# Substitutions in an antibody against gp17

The target is the tail completion protein gp17 from Bradyrhizobium, or possibly one domain of it. The site is a mostly helical surface with both hydrophobic and acidic residues, and the binder is an antibody Fv.

Target sequence: MKDLRPALRAFLLSDMAIASVVDGARVYPQRMPQGEAGASVVYTRVSGEGDYTMQGPSGFVRTRFQIDAWASTADAATVLANLIKDRLDGYRGVMGEDADAITVHGVFIAAEREDFDEAAKLHRSGRDYIIHHIEL

Starting Fv: VH: EVKLEESGAELVRPGASVTLSCAASGYTLTKYALHWVKQPPVGGLEWIGTLFAVFNVAAYNQNFKGRATLTADKSSSTAYMELRSLTSEDSAVYYCTRPRDRPPGQPSSMEMAYWGQGTSVTVSS VL: DIQMTQSPSSLSASLGGKVTITCQSSQDINGTLGWYQHKPGKGPRLLIHYASNLEPDIPSRFSGSGSGRDYSFSISNLEPEDTATYYCLQSYQFPLTFGAGTKLELK

Folding the sequences together gives this model.
């Protein structure tokens, strides 16, 4: 299965509101860098399911991501999480650029979470997204 | 009902500063971006900048960077634009405007759906 | 920065007629374009979002189409109230940029 992470990151950063909030850069795979205090997005690939035919893979994939918004206040984390939701929820089209481009047939929300990390002094607001796509 | 109520007309001298206000009601100011737009007496509309109040972050048109400052007071649900070092070229009507509501499944956009009534600024020698 | 080339700069048309206004962006904006009506003494009004979707309460005689870099806006069955200046706006990326505007006059 093709790695959707470059496409997802590029897609999120191509949104003006998200890019402004994360200073064009604070969209991280798996973990924030230690000491990061700015509003940030963390995405983690949780699972992927490919579909198969008698002739091999059909190219249809369902990939689950945890996508978390982190910020210094709960309100800011919630707003960033909602910007991400507005970007992703129900999306159909091309995601990513050039060789990383993926055709997406739909995006659905599967779970939501909120908490506070005492060590980092940051609030989290996050959702799991199921991305239906085609690999070519 | 979403409403954006702007401050009244301003008459100012060249070199001075002005602060325009945009009072928001019918929605939570921190939930949406807020744009500022210039309408000169002659010529077309020009985007000045966009405020993301909850983050205290703004994006600016380069033509206004260093002269314009966008802020908000969350407790009064009021956004502000300070425009400094005024010249006659700054004589215009200034609008605050908010993006449309986005139904689930629609693409993201920053399209300007809700408009204030405009504030006229006249810079006279 | 994305430049929006709007044509024509002005139009004169008859009641009941049809007009078409175009905007071309300097790069692909993926349909992220709105059409606005601006009348003297009033604030601008969003008519069409995302290239082709009418806002609530906008008559169906207004229409928009296009993709990529090339966008069109039309008004059919022209009425006297349609006298205004019309703008396109790309909201694909900062800085947000308007077309230069098209002044429509009815005879």
């Amino acid at each position: 299965m093709k790695d959707l992470r470059p496409a997802l990151r590029a897609f999120l950063l191509s949104d003006m509101a998200i890019a402004s909030v994360v200073d064009g850069a604070r969209v991280y795979p798996q973990r924030m860098p230690q000491g990061e205090a700015g509003a940030s997005v963390v995405y983690t690939r949780v699972s992927g399911e490919g579909d198969y035919t008698m002739q091999g893979p059909s190219g249809f994939v369902r990939t689950r991501f945890q996508i978390d918004a982190w910020a210094s206040t709960a309100d800011a984390a919630t707003v960033l999480a909602n910007l991400i939701k507005d970007r992703l929820d129900g999306y159909r089209g091309v995601m990513g650029e050039d060789a990383d481009a993926i055709t997406v047939h739909g995006v659905f929300i599967a779970a939501e979470r909120e908490d506070f990390d005492e060590a980092a002094k940051l609030h989290r607001s996050g959702r799991d997204y199921i991305i239906h796509h085609i690999e070519l | 009902e979403v409403k954006l109520e702007e401050s009244g007309a301003e008459l100012v001298r060249p070199g001075a500063s002005v602060t325009l206000s945009c009072a928001a009601s019918g929605y939570t100011l921190t939930k949406y971006a807020l744009h500022w737009v210039k309408q000169p007496p002659v010529g077309g509309l020009e985007w000045i900048g966009t405020l993301f109040a909850v983050f205290n972050v703004a994006a600016y048109n380069q033509n206004f960077k260093g002269r314009a400052t966008l802020t908000a007071d969350k407790s009064s649900s009021t956004a502000y634009m300070e425009l400094r070092s005024l010249t006659s070229e700054d004589s215009a009507v200034y609008y605050c405007t908010r993006p449309r509501d986005r139904p689930p499944g629609q693409p993201s956009s920053m399209e300007m759906a809700y408009w204030g009534q405009g504030t006229s600024v006249t810079v006279s020698s | 920065d994305i430049q929006m080339t709007q044509s024509p700069s002005s139009l004169s048309a008859s009641l009941g007629g049809k007009v078409t206004i175009t905007c071309q962006s300097s790069q692909d904006i993926n349909g992220t374009l709105g059409w606005y009506q601006h009348k003297p003494g009033k604030g601008p009004r969003l008519l069409i979002h995302y290239a082709s979707n009418l806002e609530p309460d906008i008559p169906s005689r207004f229409s928009g189409s296009g993709s990529g870099r090339d966008y069109s806006f039309s008004i059919s069955n022209l009425e006297p109230e349609d006298t205004a200046t019309y703008y396109c706006l790309q909201s694909y990326q900062f800085p947000l940029t308007f077309g230069a505007g098209t002044k429509l006059e009815l005879k």

All structures and binding effects here come from computation rather than measurement. Antibody residues are marked HC (heavy chain) or LC (light chain) and numbered sequentially along each chain; unmarked residues are the target's.

At the start, HC Phe55 sits among Val21, Ala39, Ala76, Val79 and Leu80, HC Arg102 pairs with Asp86, and both chains touch Met16. Each mutant is made from, and compared with, the best design so far, called the reference.

## HC p.Phe55Ile and LC p.Gln93Tyr

By your best estimate, does this pair strengthen, weaken or preserve binding? It weakens it greatly, by this prediction.

HC Phe55, in CDR-H2, occupies the hydrophobic patch, while LC Gln93 only grazes Met16. The mutant cannot be placed reliably on the target. Losing the ring is the likelier cause, but the substitutions are not separated here. Neither is kept.

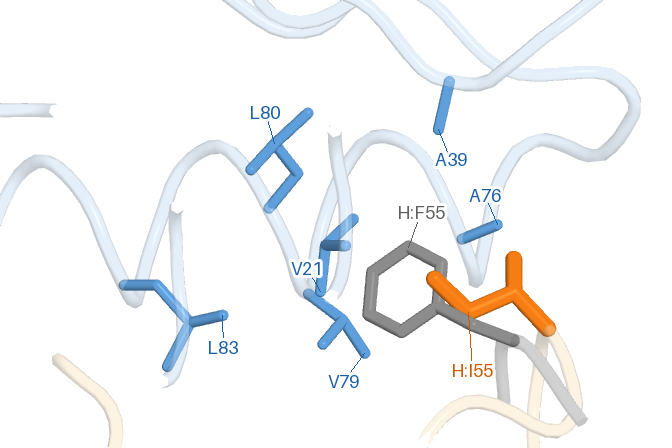
HC p.Phe55Ile, with the old side chain gray, the new one orange, and target Val21, Ala39, Ala76, Val79, Leu80 and Leu83 blue. These views use one predicted model apiece and draw its polar contacts as dashes; a bond that most other predictions lack is treated as absent in the text.

## HC p.Ala33Phe

Would this substitution be a gain or a loss for binding? A large predicted gain.

Alanine at this CDR-H1 position makes no lasting contact, whereas phenylalanine reaches Ala17. The antibody shifts: HC Lys31 meets Val79, and HC Phe52 trades Ala17 and Ser20 for Val21 and Val79. The ring plausibly fills a gap and seats its neighbours on more hydrophobic surface. This mutant becomes the reference.

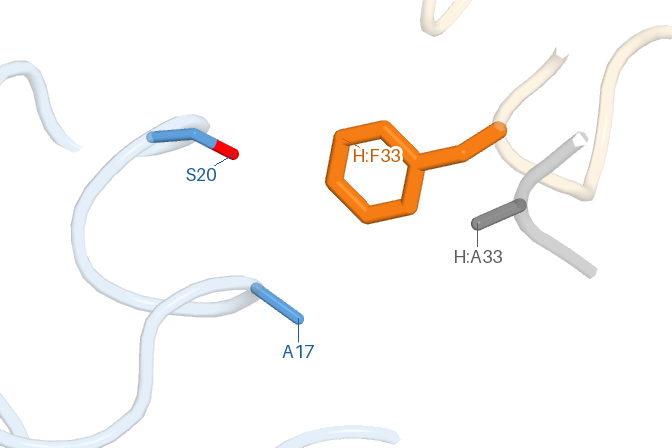
HC p.Ala33Phe with target Ala17 and Ser20.

## HC p.Phe55Ile

Does this substitution alone improve recognition of the target? No, predicted recognition worsens sharply.

With the ring gone from the patch around Val21 and Leu80, no dependable binding arrangement emerges. Isoleucine is also hydrophobic, but shorter and branched, which suggests that shape matters here. The reference stays.

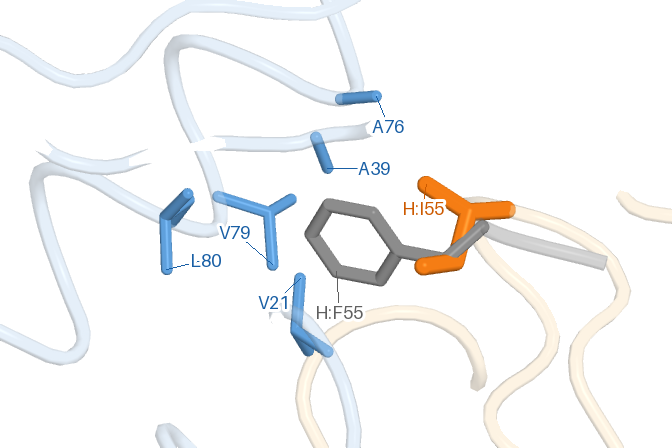
HC p.Phe55Ile with target Val21, Ala39, Ala76, Val79 and Leu80.

## HC p.Phe52Tyr

Would the antibody bind better or worse after this change? Neither; binding is expected to be similar.

Either ring at this CDR-H2 position rests against Val21, Val79 and Leu83. The added hydroxyl apparently finds room but no hydrogen-bond partner. Phenylalanine is retained.

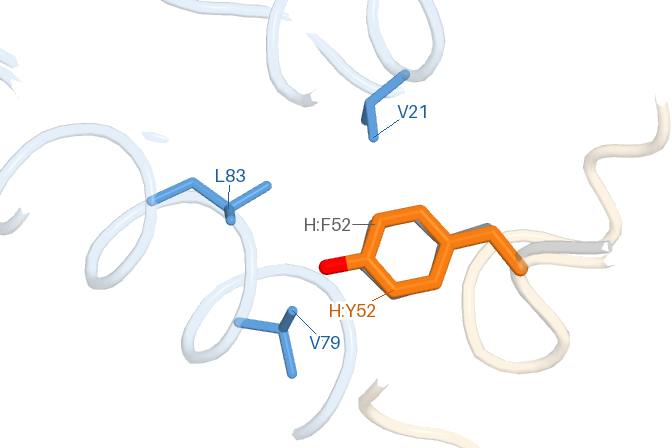
HC p.Phe52Tyr with target Val21, Val79 and Leu83.

## HC p.Arg102Ser and LC p.Phe94Tyr

Would you expect these substitutions to strengthen, weaken or preserve binding? They weaken it greatly, by the computed estimate.

HC Arg102, in CDR-H3, forms salt bridges with Asp15 and Asp86; serine holds neither. The backbone hydrogen bond from HC Gly105 to Asp86 also goes, as does the contact of HC Met110 with Ala17. LC Tyr94 stays on Met16 and adds a hydrogen bond to Ser20. The lost charge pairing is the probable cause, though it is not isolated. Both are dropped.

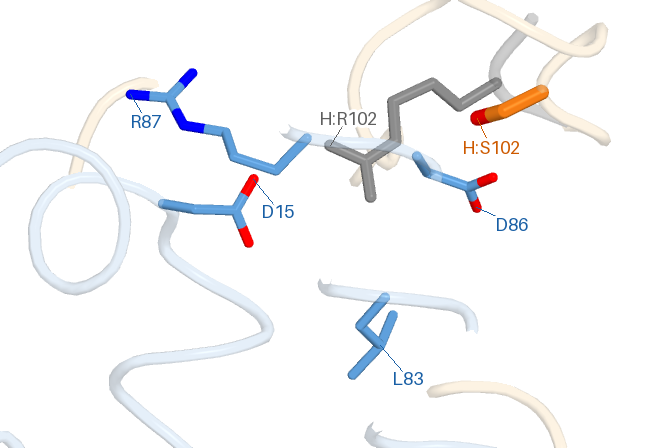
HC p.Arg102Ser with target Asp15, Leu83, Asp86 and Arg87.

## HC p.Phe33Tyr

Is adding this hydroxyl a gain or a loss for binding? A large loss, as modelled.

The ring now meets Leu83 instead of Ala17, and the antibody shifts. HC Lys31 and HC Phe52 leave Val79, and HC Arg102 loses its salt bridge to Asp15. The hydroxyl may not fit where the plain ring sits. Phenylalanine stays.

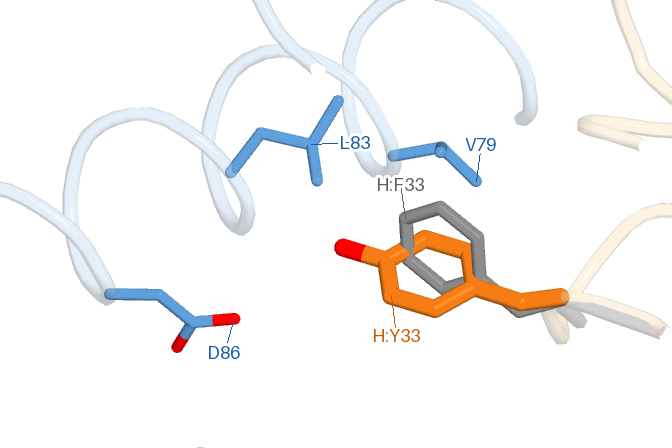
HC p.Phe33Tyr, with the old binder laid onto the new pose, beside target Val79, Leu83 and Asp86.

## HC p.Phe55Trp

Does tryptophan here confer improved recognition? No, computed recognition is far worse.

Phenylalanine lies in the hydrophobic patch, but the tryptophan mutant has no trustworthy placement. Since isoleucine also fares badly, the patch seems to need a particular size and shape, which the larger indole may exceed. The reference is unchanged.

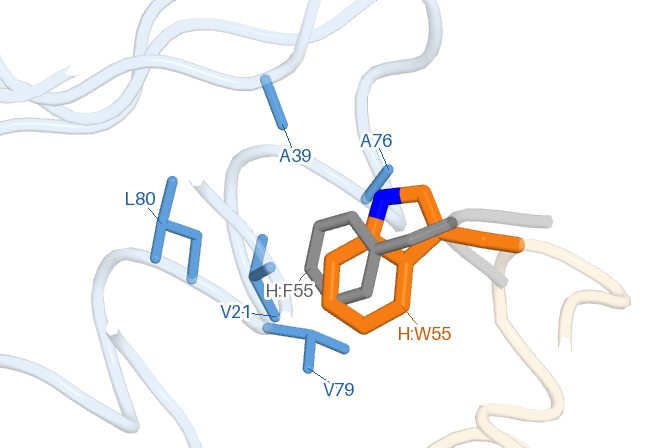
HC p.Phe55Trp with target Val21, Ala39, Ala76, Val79 and Leu80.

## HC p.Ser108Asp

Would binding be better or worse with aspartate here? Much worse, the prediction says.

HC Ser108, in CDR-H3, hydrogen-bonds to Asp15 and the backbone of Met16. Aspartate keeps none of this, plausibly because Asp15 repels it. In the shifted complex, HC Phe33 gains Leu83, HC Lys31 leaves Val79, and HC Phe52 exchanges Val79 and Leu83 for Ser20. Serine is retained.

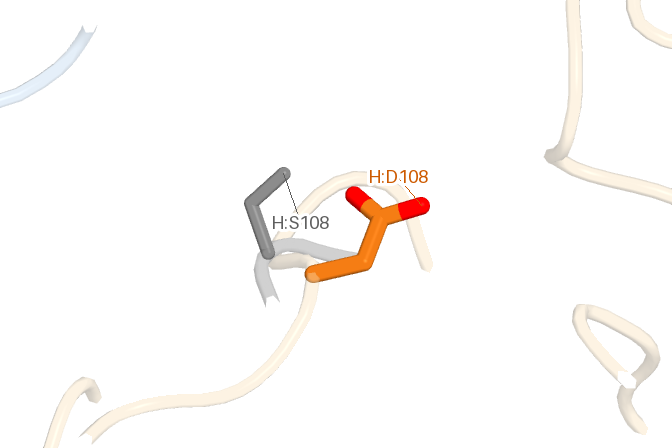
HC p.Ser108Asp, with the old binder laid onto the new pose.

## HC p.Phe33Leu and HC p.Arg102Leu

Would these leucines be a gain or a loss for binding? A large computed loss.

The ring's contact with Ala17 and the salt bridges to Asp15 and Asp86 disappear. Neither leucine engages the target consistently, and the antibody sits in a different orientation. Either substitution could be responsible, and neither is carried forward.

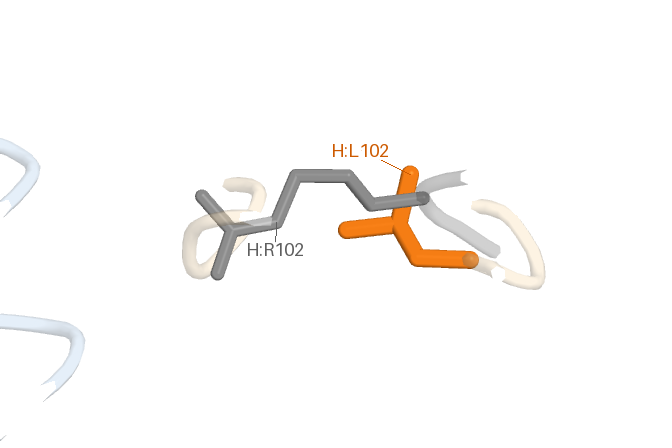
HC p.Arg102Leu, with the old binder superimposed on the new pose.

## HC p.Arg102Phe

Does a ring at this position improve recognition? No, modelled recognition falls steeply.

Phenylalanine cannot pair with Asp15 or Asp86 and finds no stable alternative. HC Phe52 also loses Leu83, and HC Met110 loses Ala17. Together with the serine and leucine mutants, this suggests that the acidic spot needs positive charge, for which bulk is no substitute. Arginine stays.

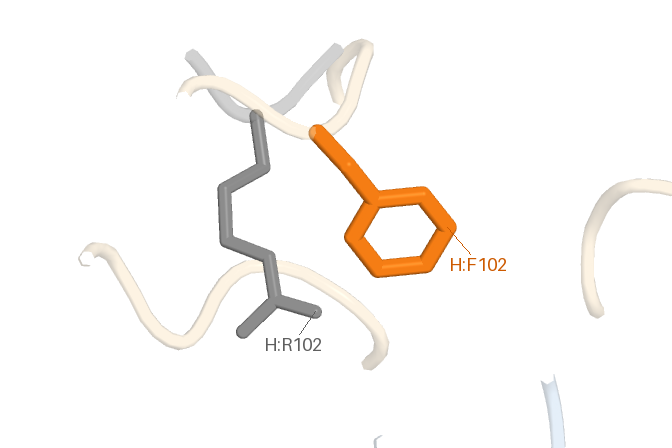
HC p.Arg102Phe, with the old binder laid onto the new pose.

## HC p.Lys31Tyr and HC p.Val57Phe

What is your estimate: does this pair strengthen, weaken or preserve binding? It strengthens it, by this prediction.

HC Tyr31 replaces lysine's salt bridge to Asp75 with a hydrogen bond and still lies against Asp75 and Val79. HC Phe57 rests on Ser20, which valine only brushes, while HC Met110 loses Ala17. The rings may cover the surface more fully, but the credit cannot be divided. This mutant becomes the reference.

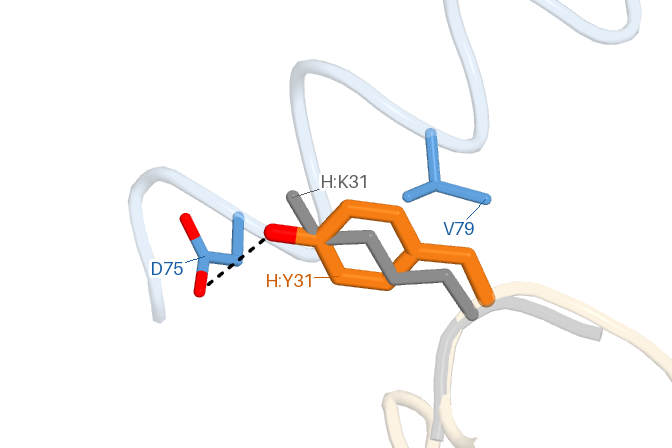
HC p.Lys31Tyr with target Asp75 and Val79.

## HC p.Phe55Asn

Would the antibody bind better or worse with asparagine here? Far worse, as computed.

Asparagine hydrogen-bonds to the backbone of Ser20 but gives up the hydrophobic patch. HC Tyr31 also moves from Asp75 and Val79 to Asn82 and Leu83. A small polar side chain apparently cannot replace a well-fitted ring. The reference stands.

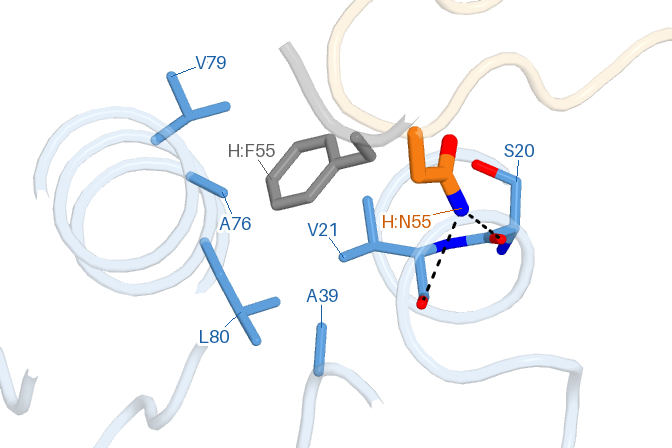
HC p.Phe55Asn with target Ser20, Val21, Ala39, Ala76, Val79 and Leu80.

## HC p.Glu111Ala and LC p.Ser91Thr

Is this pair a gain or a loss for binding? Neither one, by prediction.

HC position 111 has no persistent target contact before or after, and LC position 91 only skims Met16 either way. HC Arg102 gains a hydrogen bond to the backbone of Leu83, without evident benefit. Neither substitution is kept.

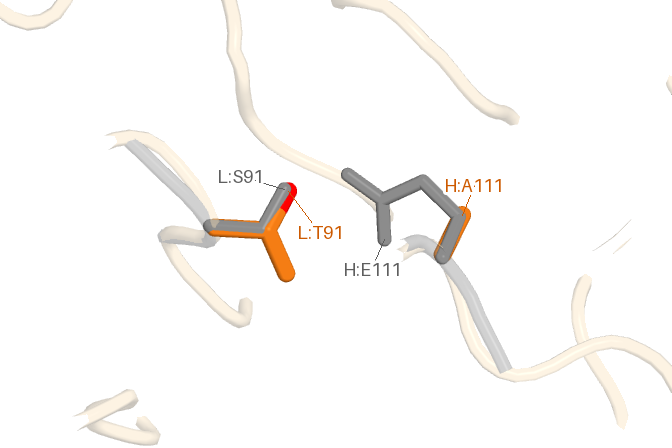
LC p.Ser91Thr and HC p.Glu111Ala in close-up.

## HC p.Phe52His and HC p.Phe57Asp

Do these substitutions confer improved recognition? No, recognition is predicted to worsen greatly.

HC Phe52 lies against Val21, Val79 and Leu83, whereas histidine scarcely reaches Val79. HC Asp57 swaps the ring's contact with Ser20 for a hydrogen bond. Elsewhere, HC Ser108 loses hydrogen bonds, although HC Gly105 gains one to Asp89 and LC Leu96 meets Met16. Reduced hydrophobic burial probably explains the result, with each substitution's share unknown. Both are dropped.

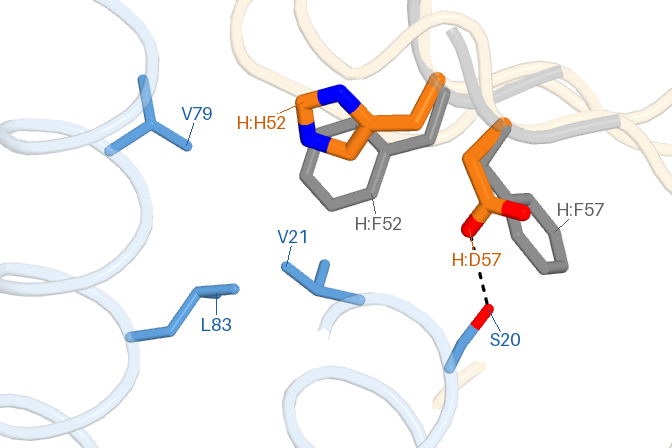
HC p.Phe52His and HC p.Phe57Asp with target Ser20, Val21, Val79 and Leu83.

## HC p.Gln106Gly and LC p.Phe94Tyr

Would binding be better or worse after these changes? Neither; it is modelled as similar.

HC position 106 stays at the fringe of Asp86 and Arg87. LC Tyr94 keeps the Met16 contact and hydrogen-bonds to Ser20. HC Gly105 gains a backbone hydrogen bond with Asp89, but HC Ser108 loses some bonds and HC Arg102 approaches the like-charged Arg87. These effects may cancel. The reference stays.

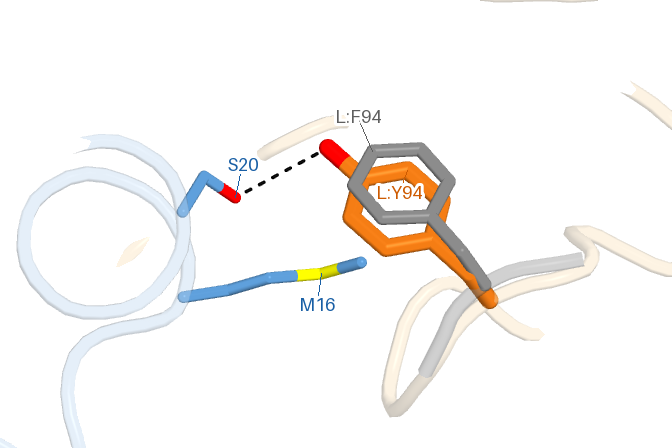
LC p.Phe94Tyr with target Met16 and Ser20.

## HC p.Pro104Arg and LC p.Phe94Tyr

Do you estimate that this pair strengthens, weakens or preserves binding? It preserves it, by this computation.

Proline only brushes Asp86 and Asp89, while HC Arg104 forms a salt bridge with Asp89. LC Tyr94 again adds its bond to Ser20, and HC Arg102 bonds to the backbone of Leu83. The new polar contacts may only repay the cost of displacing water. Neither substitution is adopted.

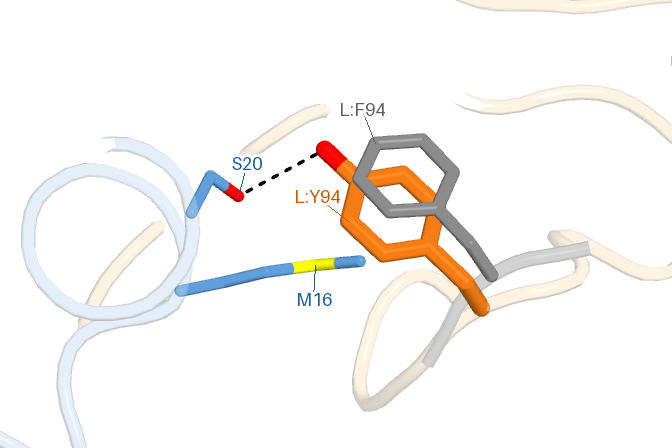
LC p.Phe94Tyr beside target Met16 and Ser20.

## HC p.Gln106Gly and LC p.Thr32Phe

Would this combination be a gain or a loss for binding? Neither one, as modelled.

HC position 106 remains marginal to Asp86 and Arg87, and neither side chain at LC position 32 engages the target. HC Gly105 again bonds to Asp89 while HC Arg102 nears Arg87, perhaps offsetting it. The reference is unchanged.

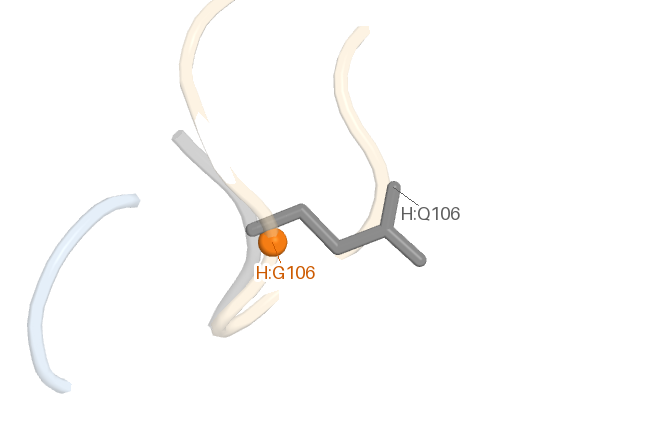
HC p.Gln106Gly in close-up.

## The final design

The best design carries HC p.Lys31Tyr, HC p.Ala33Phe and HC p.Val57Phe. It is predicted to bind far better than the starting Fv, and its interface is modelled with confidence.

Final Fv: VH: EVKLEESGAELVRPGASVTLSCAASGYTLTYYFLHWVKQPPVGGLEWIGTLFAVFNFAAYNQNFKGRATLTADKSSSTAYMELRSLTSEDSAVYYCTRPRDRPPGQPSSMEMAYWGQGTSVTVSS VL: DIQMTQSPSSLSASLGGKVTITCQSSQDINGTLGWYQHKPGKGPRLLIHYASNLEPDIPSRFSGSGSGRDYSFSISNLEPEDTATYYCLQSYQFPLTFGAGTKLELK

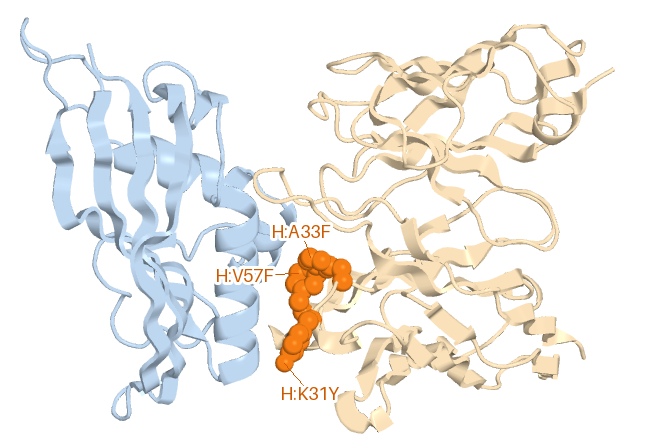
The final complex, with the target pale blue, the antibody pale orange and the side chains that differ from the start as orange spheres.

## What this target wants

The predictions favor a cluster of heavy-chain aromatic rings over the target's helices. HC position 55 needs phenylalanine in the patch formed by Val21, Ala39, Ala76, Val79 and Leu80, with HC Val54 alongside. HC position 33 also prefers phenylalanine, against Ala17 and Ser20, while HC position 52 accepts phenylalanine or tyrosine. HC Tyr31 and HC Phe57 help as a pair.

At the acidic part of the site, the predictions favor positively charged HC Arg102 by Asp15 and Asp86, and small, neutral HC Ser108 bonding to Asp15 and the adjoining backbone. HC Gly105 bonds to the backbone of Asp86, framework HC Lys74 pairs with Asp75, and HC Met110 and LC Phe94 cover Met16, though none of these is varied alone.

The predictions argue against resizing or removing the ring at HC 55, adding a hydroxyl at HC 33, removing the charge at HC 102, placing an acid at HC 108, or making HC 52 and 57 polar together. Extra polar contacts at the rim bring no clear predicted gain.